# Shaping a nanobody against a DUF6974 domain

An arginine sits at the centre of this site, on a strand flanked by helices, and offers its backbone to the binder's CDR3 loop. It belongs to our target, a DUF6974 domain-containing protein from Pseudomonadota, and our binder is a nanobody. All the structures and outcomes here are computed, and none is measured.

Target sequence: MDLQTFKQGTRLHPGWERGEEEGYMMSNTKPALINYTLETFANERDMHWHLSQWEKRKAEYYPKLKAAGLKKMTGTKVWNKKGEAALGWIFEYEDAESFKKCQEIFGAIAREEAEEVPVIRQAFRGIVFDEEIL

Starting nanobody: QVQLVESGGGLVQPGGSLRLSCAASGRGINDYAMNWVRQPPGKGLEWVSGISASGGYTTYADSVEGRFTIIRDNDKKMVYLQMTSLKTEDTAVYYCARTGGYDSDNLYEGQGTQVTVSS

This is the structural model for those sequences.
């Protein structure tokens, strides 16, 4: 993926972009929605600082996110891209309404972070079409 | 909705200087961190520098620290990147971006501005 495609905010899976915003509110309940976000930092120091601020913030925000319908939040440190300072986040929502409620909460977090280390975010959202617990 | 317009790029020799500008219009940028990112020829996106909403915190990729300075003027809704001691490795299209939330992309609205460092 080049920057021009990324820059325009183009959905990477255009055939189903309506489902991310409106399809969940149609006549049928959709499967769980998962948001994957990649956070990229200028350097490792900024990444570690950002994560340390999230550790302080999560006690306030995890209960709010849970009440809004976030079922699971997984954080990872990206390690197989040498020279990159990056975190990955997986957000699992019960439905589209839960996703929209959580967007407001994540927006509030972003405004609190505005005086902290800057971060680049790229988000992808998918509707679960296959799941198996082995 | 915010619109971002980058300018100030050009052709410069190694060791030279340029100042990039990012003009914002529409909704403000004053409450958000802002960033410069670049895309070298044939390569992916690379973070260059970031600045907090008030300008009180700045940060730089290791490859540009000491050579580049990020500045903002919130009264004019402008962000700048002062580049000095330019190297051929700095050749790229440069974009400014507003930081998005955890569930959202950063906002990129401009065409970018080309910086070419060549002998």
């Amino acid at each position: 993926m080049d920057l021009q495609t990324f820059k325009q905010g183009t959905r990477l899976h255009p055939g189903w972009e309506r489902g991310e915003e409106e399809g969940y509110m149609m006549s049928n309940t959709k499967p769980a929605l998962i948001n994957y976000t990649l956070e990229t930092f200028a350097n490792e120091r900024d990444m570690h600082w950002h994560l340390s601020q999230w550790e302080k913030r999560k006690a306030e925000y995890y209960p709010k996110l849970k009440a809004a319908g976030l079922k699971k939040m997984t954080g990872t440190k990206v390690w197989n891209k040498k020279g990159e300072a990056a975190l990955g986040w997986i957000f699992e929502y019960e439905d589209a309404e839960s996703f929209k409620k959580c967007q407001e909460i994540f927006g509030a977090i972003a405004r609190e972070e505005a005086e902290e280390v800057p971060v680049i975010r790229q988000a992808f959202r998918g509707i679960v079409f296959d799941e198996e617990i082995l | 909705q915010v619109q971002l317009v980058e300018s100030g790029g050009g052709l410069v020799q190694p060791g030279g200087s340029l100042r990039l500008s990012c003009a914002a219009s529409g909704r403000g940028i004053n409450d958000y961190a802002m960033n410069w990112v670049r895309q070298p020829p044939g390569k992916g996106l690379e973070w260059v520098s970031g600045i907090s909403a008030s300008g009180g915190y700045t940060t730089y990729a290791d490859s540009v620290e000491g050579r580049f300075t990020i500045i903002r003027d919130n009264d004019k809704k402008m962000v700048y990147l002062q580049m000095t001691s330019l190297k051929t490795e700095d050749t790229a299209v440069y974009y400014c971006a507003r930081t998005g939330g955890y569930d959202s992309d950063n906002l990129y609205e401009g065409q970018g501005t080309q910086v070419t460092v060549s002998s």

Numbering runs sequentially along each chain, with no antibody scheme, which makes that arginine Arg121. At the start, binder Gly100 and Asn106 hydrogen-bond to it. CDR2 meets target Ala114 and Glu115, while the framework covers target Leu3 and Ile120. Each step mutates the working design, the best nanobody so far, and is judged against it.

## 1. T59Y + Y102P

We begin with T59Y + Y102P, and predicted affinity is higher. Just past CDR2, Tyr59 gives up threonine's hydrogen bond to target Asp46 and lies along Glu116, Val117 and Pro118. In CDR3, Pro102 loses tyrosine's bonds to target His50 and Glu113, but keeps the backbone bond to Thr37 and contact with Phe106. Proline may repay those losses by stiffening the loop, though we cannot separate the two mutations. Both carry forward.

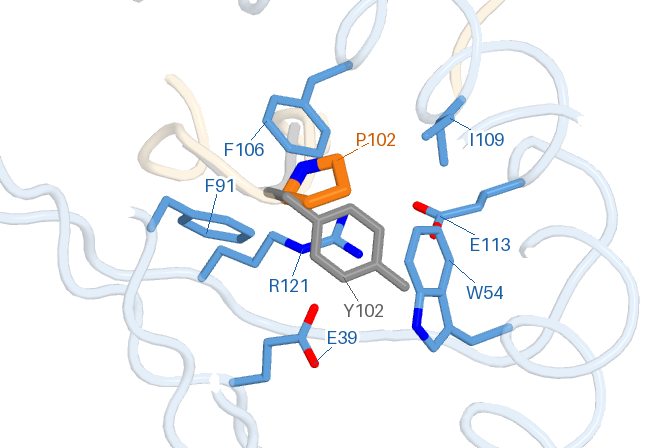
Y102P near target Phe106, Glu113 and Arg121, with the old side chain gray, the new one orange and target residues blue. Each close-up shows one of several predicted models, with close polar atoms joined by dashes; a bond that most other predictions lack is treated as absent in the text.

## 2. Y59T + P102Y + D105P

Y59T + P102Y + D105P is predicted to be neutral, so the working design stays. The two reversions restore hydrogen bonds to target Asp46, His50 and Glu113. In CDR3, Pro105 trades a bond to the backbone of target Ala123 for contact with Gln122. Notice that this variant is simply the starting nanobody plus D105P. Since it matches an improved design, that proline probably helps.

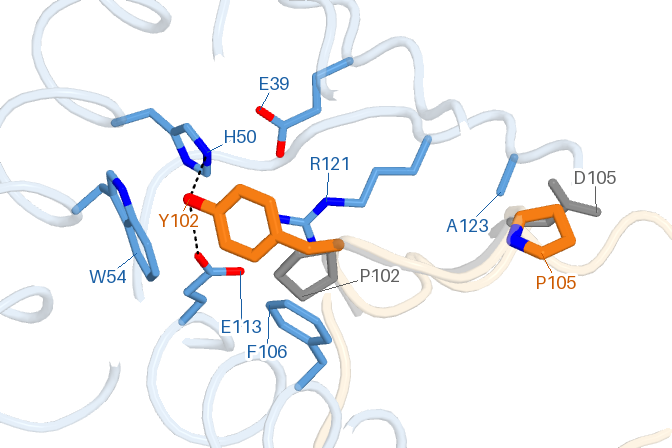
P102Y + D105P with target His50, Glu113, Arg121 and Ala123.

## 3. G100V + S104F

With G100V + S104F, the modelled interaction gets weaker. In the working design, these CDR3 residues hydrogen-bond to two target arginines, Gly100 to Arg121 and Ser104 to Arg125. The variant cannot be placed reliably, so crowding by the larger side chains is only a guess.

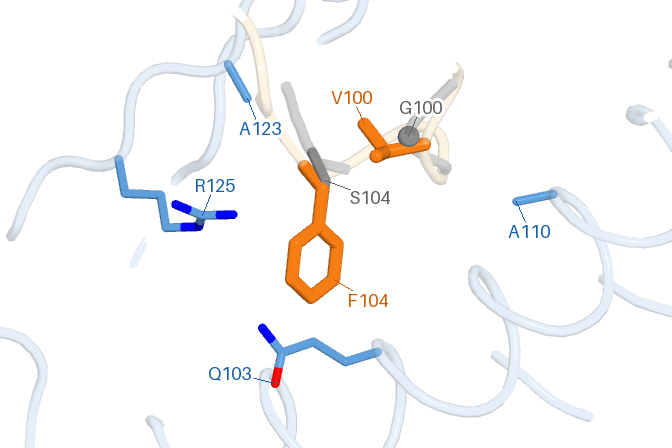
G100V + S104F with target Ala110, Ala123 and Arg125.

## 4. S52N + S104L

S52N + S104L is expected to hurt badly. Ser52 in CDR2 normally bonds to target Glu115, and leucine at 104 has no hydroxyl to offer target Arg125. Losing these small polar contacts may matter, but the variant's position is too uncertain to tell.

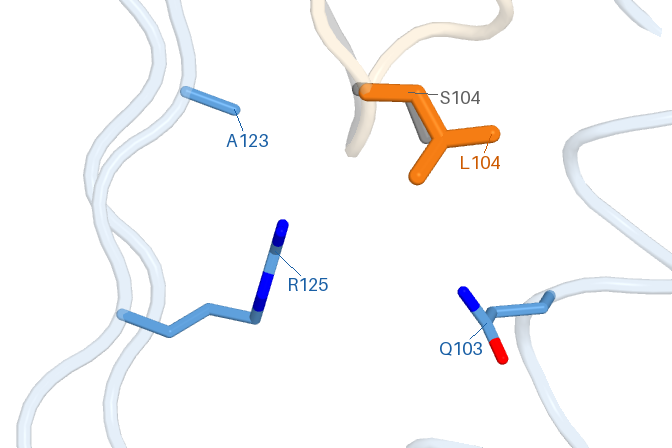
S104L beside target Gln103, Ala123 and Arg125.

## 5. Y59L + D103V + D105L

Next comes Y59L + D103V + D105L, and predicted affinity is far lower. The mutations remove the ring lying against target Pro118, the aspartate beside target Gln103 and Phe106, and the aspartate bonded to target Ala123. No dependable arrangement emerges, so we cannot assign the blame.

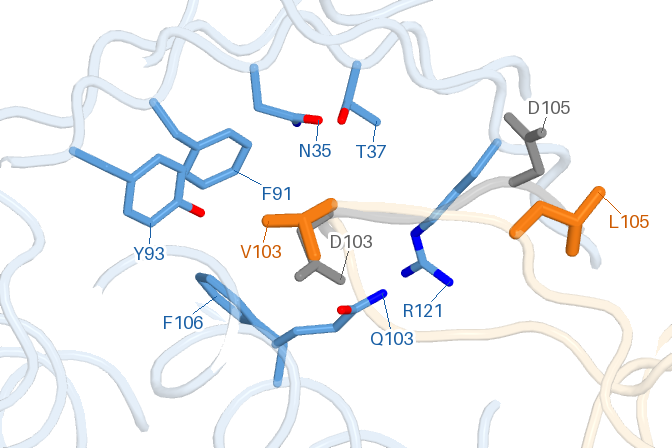
D103V + D105L among target Phe91, Gln103, Phe106 and Arg121.

## 6. A53Y + D103Y

A53Y + D103Y is predicted to be strongly deleterious. Both original residues bond through their backbones, Ala53 to target Ala114 and Glu115, and Asp103 to target Arg125. Such close approaches may leave little room for aromatic rings, although we have no trustworthy structure to check.

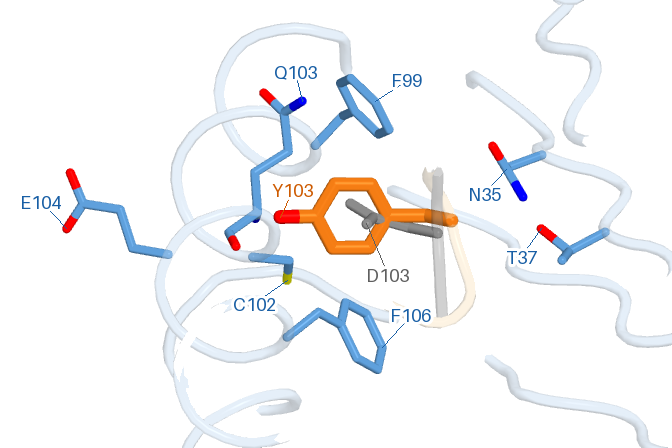
D103Y with target Phe99, Gln103 and Phe106.

## 7. Y32W + A53V

Y32W + A53V is predicted to impair binding. In CDR1, Tyr32 rests against target Arg111, whereas tryptophan only grazes that helix. Val53 keeps the backbone bond to target Ala114 and adds side-chain contact, but loses the bond to Glu115. Extra bulk seems a poor exchange for the original fit.

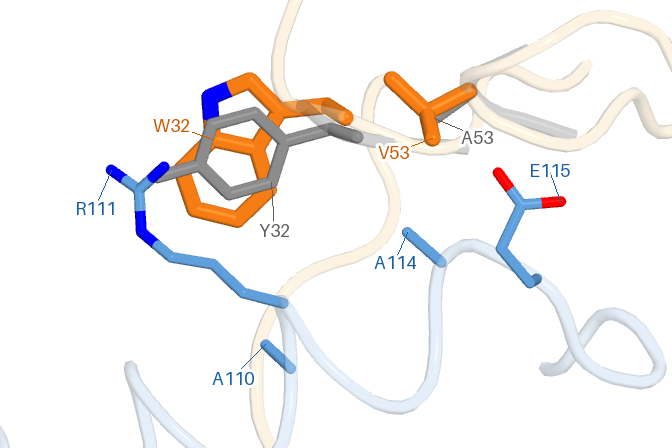
Y32W + A53V along target Ala110, Arg111, Ala114 and Glu115.

## 8. Y59V + G101D + D105P

With Y59V + G101D + D105P, the modelled interaction gets much stronger. Val59 sits compactly against the nonpolar target residues Ala42 and Pro118. Asp101 meets target Phe106 and Gly107, where glycine hardly reached the helix. Pro105 gives up the bond to target Ala123 and only brushes the strand.

The nanobody also shifts, and its Asp31 gains a backbone bond with target Glu115. Proline may help set the loop's shape, consistent with step 2, but the large gain belongs to the trio. All three enter the working design.

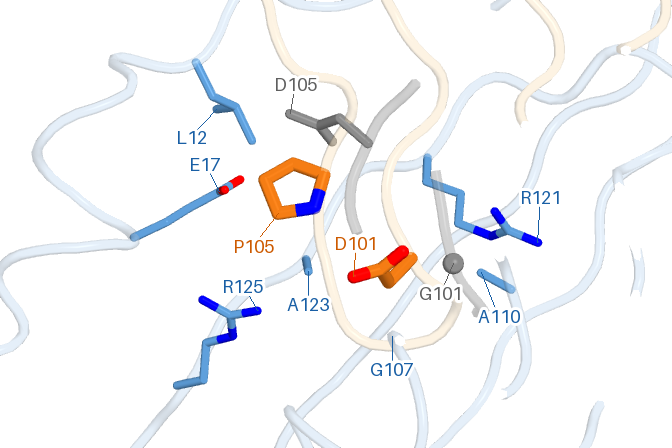
G101D + D105P with target Gly107, Ala110, Arg121 and Ala123.

## 9. G100E + D103L

G100E + D103L leaves predicted affinity far lower. Glu100 retains the backbone bond to target Arg121. Leu103 keeps the one to target Arg125 and reaches further among the aromatic rings, adding Phe91 and Phe99. Those local contacts look attractive and do not explain the result. The cost may lie in an accompanying shift, which breaks binder Asp31's bond with target Glu115.

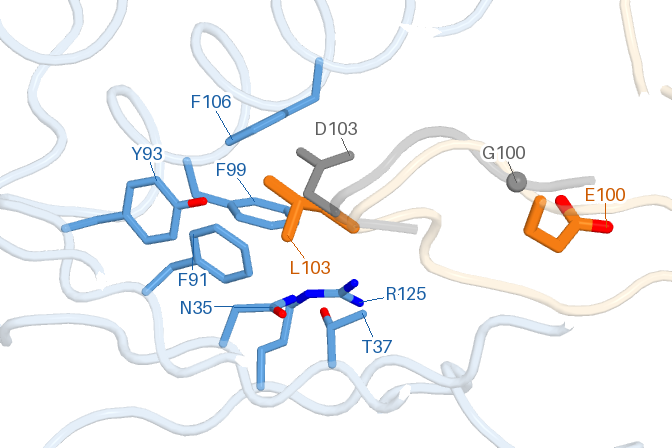
G100E + D103L with target Phe91, Phe99, Phe106 and Arg125.

## 10. N35D + S104I

N35D + S104I is predicted to impair binding severely, and yields no reliable placement. Framework Asn35 touches target Ile120, so aspartate could bring a charge against a nonpolar surface. Isoleucine cannot make Ser104's side-chain bond to target Arg125. Three hydrophobic replacements of this serine have now fared poorly, though always alongside another mutation.

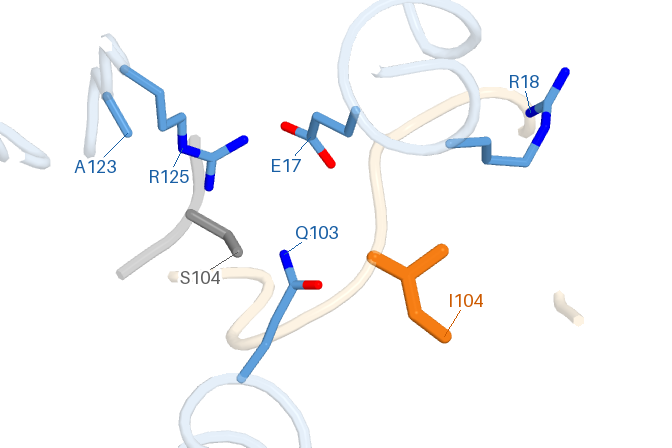
S104I laid onto the earlier design's pose, near target Gln103, Ala123 and Arg125.

## 11. R27M + I51L + N106Y

For R27M + I51L + N106Y, the modelled interaction is much weaker. Methionine removes a positive charge near target Arg111, which looks harmless, and binder Ile51 has little contact to lose. Asn106, however, touches target Ile120 and bonds to the backbone of Arg121. That makes the bulky tyrosine a natural suspect, but the variant's geometry is unresolved.

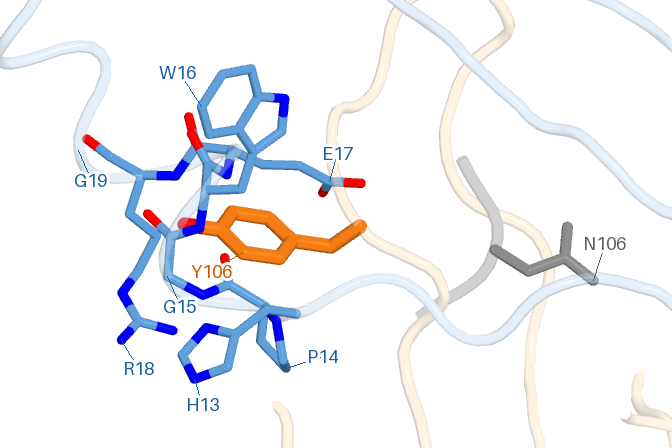
N106Y laid onto the earlier design's pose, with target His13 through Gly19.

## 12. Y32H + D103R

Y32H + D103R is expected to hurt considerably. Arg103 forms a salt bridge with target Glu39, yet the loop loses its bonds from positions 103 and 104 to target Arg125, and from Pro102 to target Thr37. His32 also lets go of target Ala110 and Arg111. One new charge pair apparently cannot cover those losses.

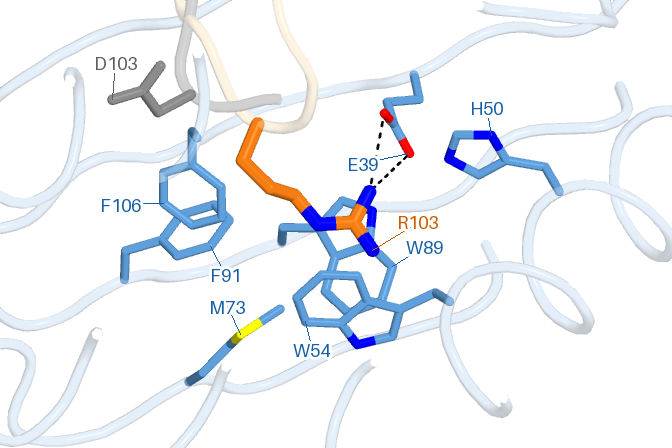
D103R among target Glu39, Trp89, Phe91 and Phe106.

## 13. D31G + Y32A

Now take D31G + Y32A, where predicted affinity drops sharply. Both CDR1 positions lose contact with target Arg111, and the backbone bond with target Glu115 disappears. Further away, binder Pro102 again loses its bond to target Thr37. This suggests that CDR1's hold on the helix helps position CDR3.

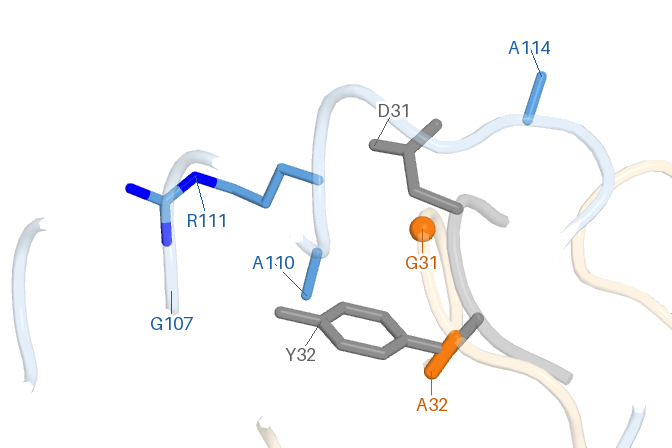
D31G + Y32A facing target Ala110, Arg111 and Ala114.

## 14. V59L + T99V + P105A

V59L + T99V + P105A is predicted to be highly deleterious. Leu59 touches the same target residues as valine. At the base of CDR3, Val99 still meets target Val119 but lacks the hydroxyl that bonded to its backbone. Ala105 contacts target Gln122, without proline's constraint. The nanobody shifts and CDR1 contacts fall away, plausibly because of the missing bond, a looser loop or both.

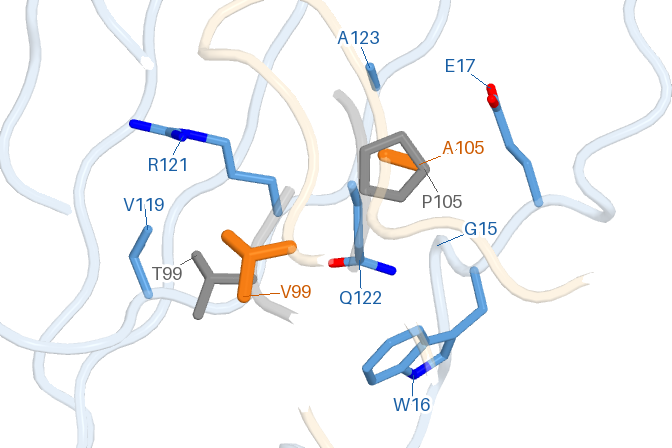
T99V + P105A along target Val119, Arg121, Gln122 and Ala123.

## 15. S52I + N106D

S52I + N106D is predicted to be beneficial. Where Ser52 touched target Glu116, isoleucine spreads across Glu115, Val117 and Pro118, a partly nonpolar surface that should suit it. Binder Ala53 and Ser54 gain backbone bonds to target Ala114 and Glu115, while binder Asp31 and Ala53 lose theirs to Glu115.

Asp106 preserves asparagine's bonds to target Arg121 and adds close contact with it. The opposite charges may help, although no salt bridge appears. We keep both mutations without knowing each one's share.

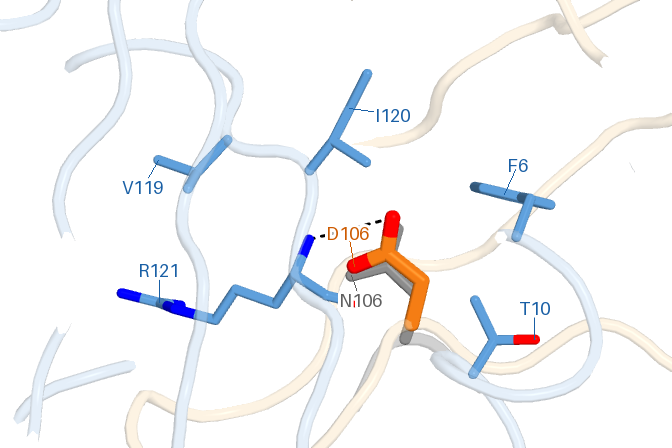
N106D beside target Val119, Ile120 and Arg121.

## 16. T99R + P102Y

With T99R + P102Y, predicted affinity is much lower, and the working design stands. Arg99 replaces threonine's bond to target Val119 with bonds to the backbones of Glu113 and Val117, but brings a positive charge close to Arg121. Tyr102 regains its bonds to target His50 and Glu113. Because that tyrosine was tolerated in step 2, the arginine is the likelier cause.

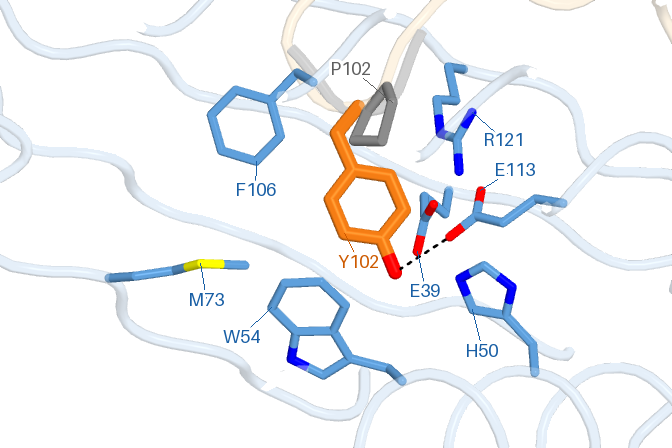
P102Y among target His50, Phe106, Glu113 and Arg121.

## What this target wants

The best design comes from step 15. It carries S52I + T59V + G101D + Y102P + D105P + N106D, its interface is confidently modelled, and its predicted affinity is far higher than at the start.

Final nanobody: QVQLVESGGGLVQPGGSLRLSCAASGRGINDYAMNWVRQPPGKGLEWVSGIIASGGYTVYADSVEGRFTIIRDNDKKMVYLQMTSLKTEDTAVYYCARTGDPDSPDLYEGQGTQVTVSS

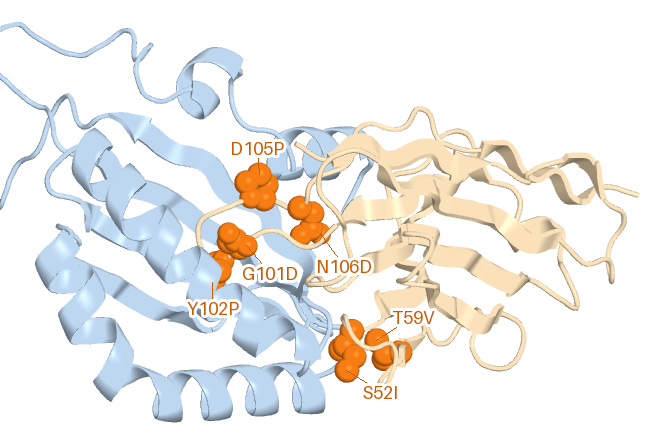
The whole final complex, with the target pale blue, the binder pale orange and side chains that differ from the start as orange spheres.

The predictions favor a CDR3 that follows the target strand from Val119 to Arg125 with its hydrogen bonds intact. On the binder, that means a hydroxyl at 99 and 104, glycine at 100, and aspartate at 103 and 106. Prolines suit 102 and 105, perhaps by holding the loop's shape, and Asp101 ends up in a salt bridge with target Arg111.

Around that core, they favor branched nonpolar side chains at 52 and 59 against target Pro118, a small alanine at 53, and Asp31 and Tyr32 against target Arg111. The framework's Leu45 and Trp47, never varied, cover nonpolar patches at target Leu3 and Ile120.

They disfavor hydrophobic replacements at 103 or 104, added bulk at 53 or 100, a trimmed CDR1, and positive charge near target Arg121. These mutations came in groups, so each preference is an inference. Still, the pattern recurs: extra contacts alone are a poor guide, and the favored designs keep CDR3 bonded to target Thr37, Val119, Arg121 and Arg125.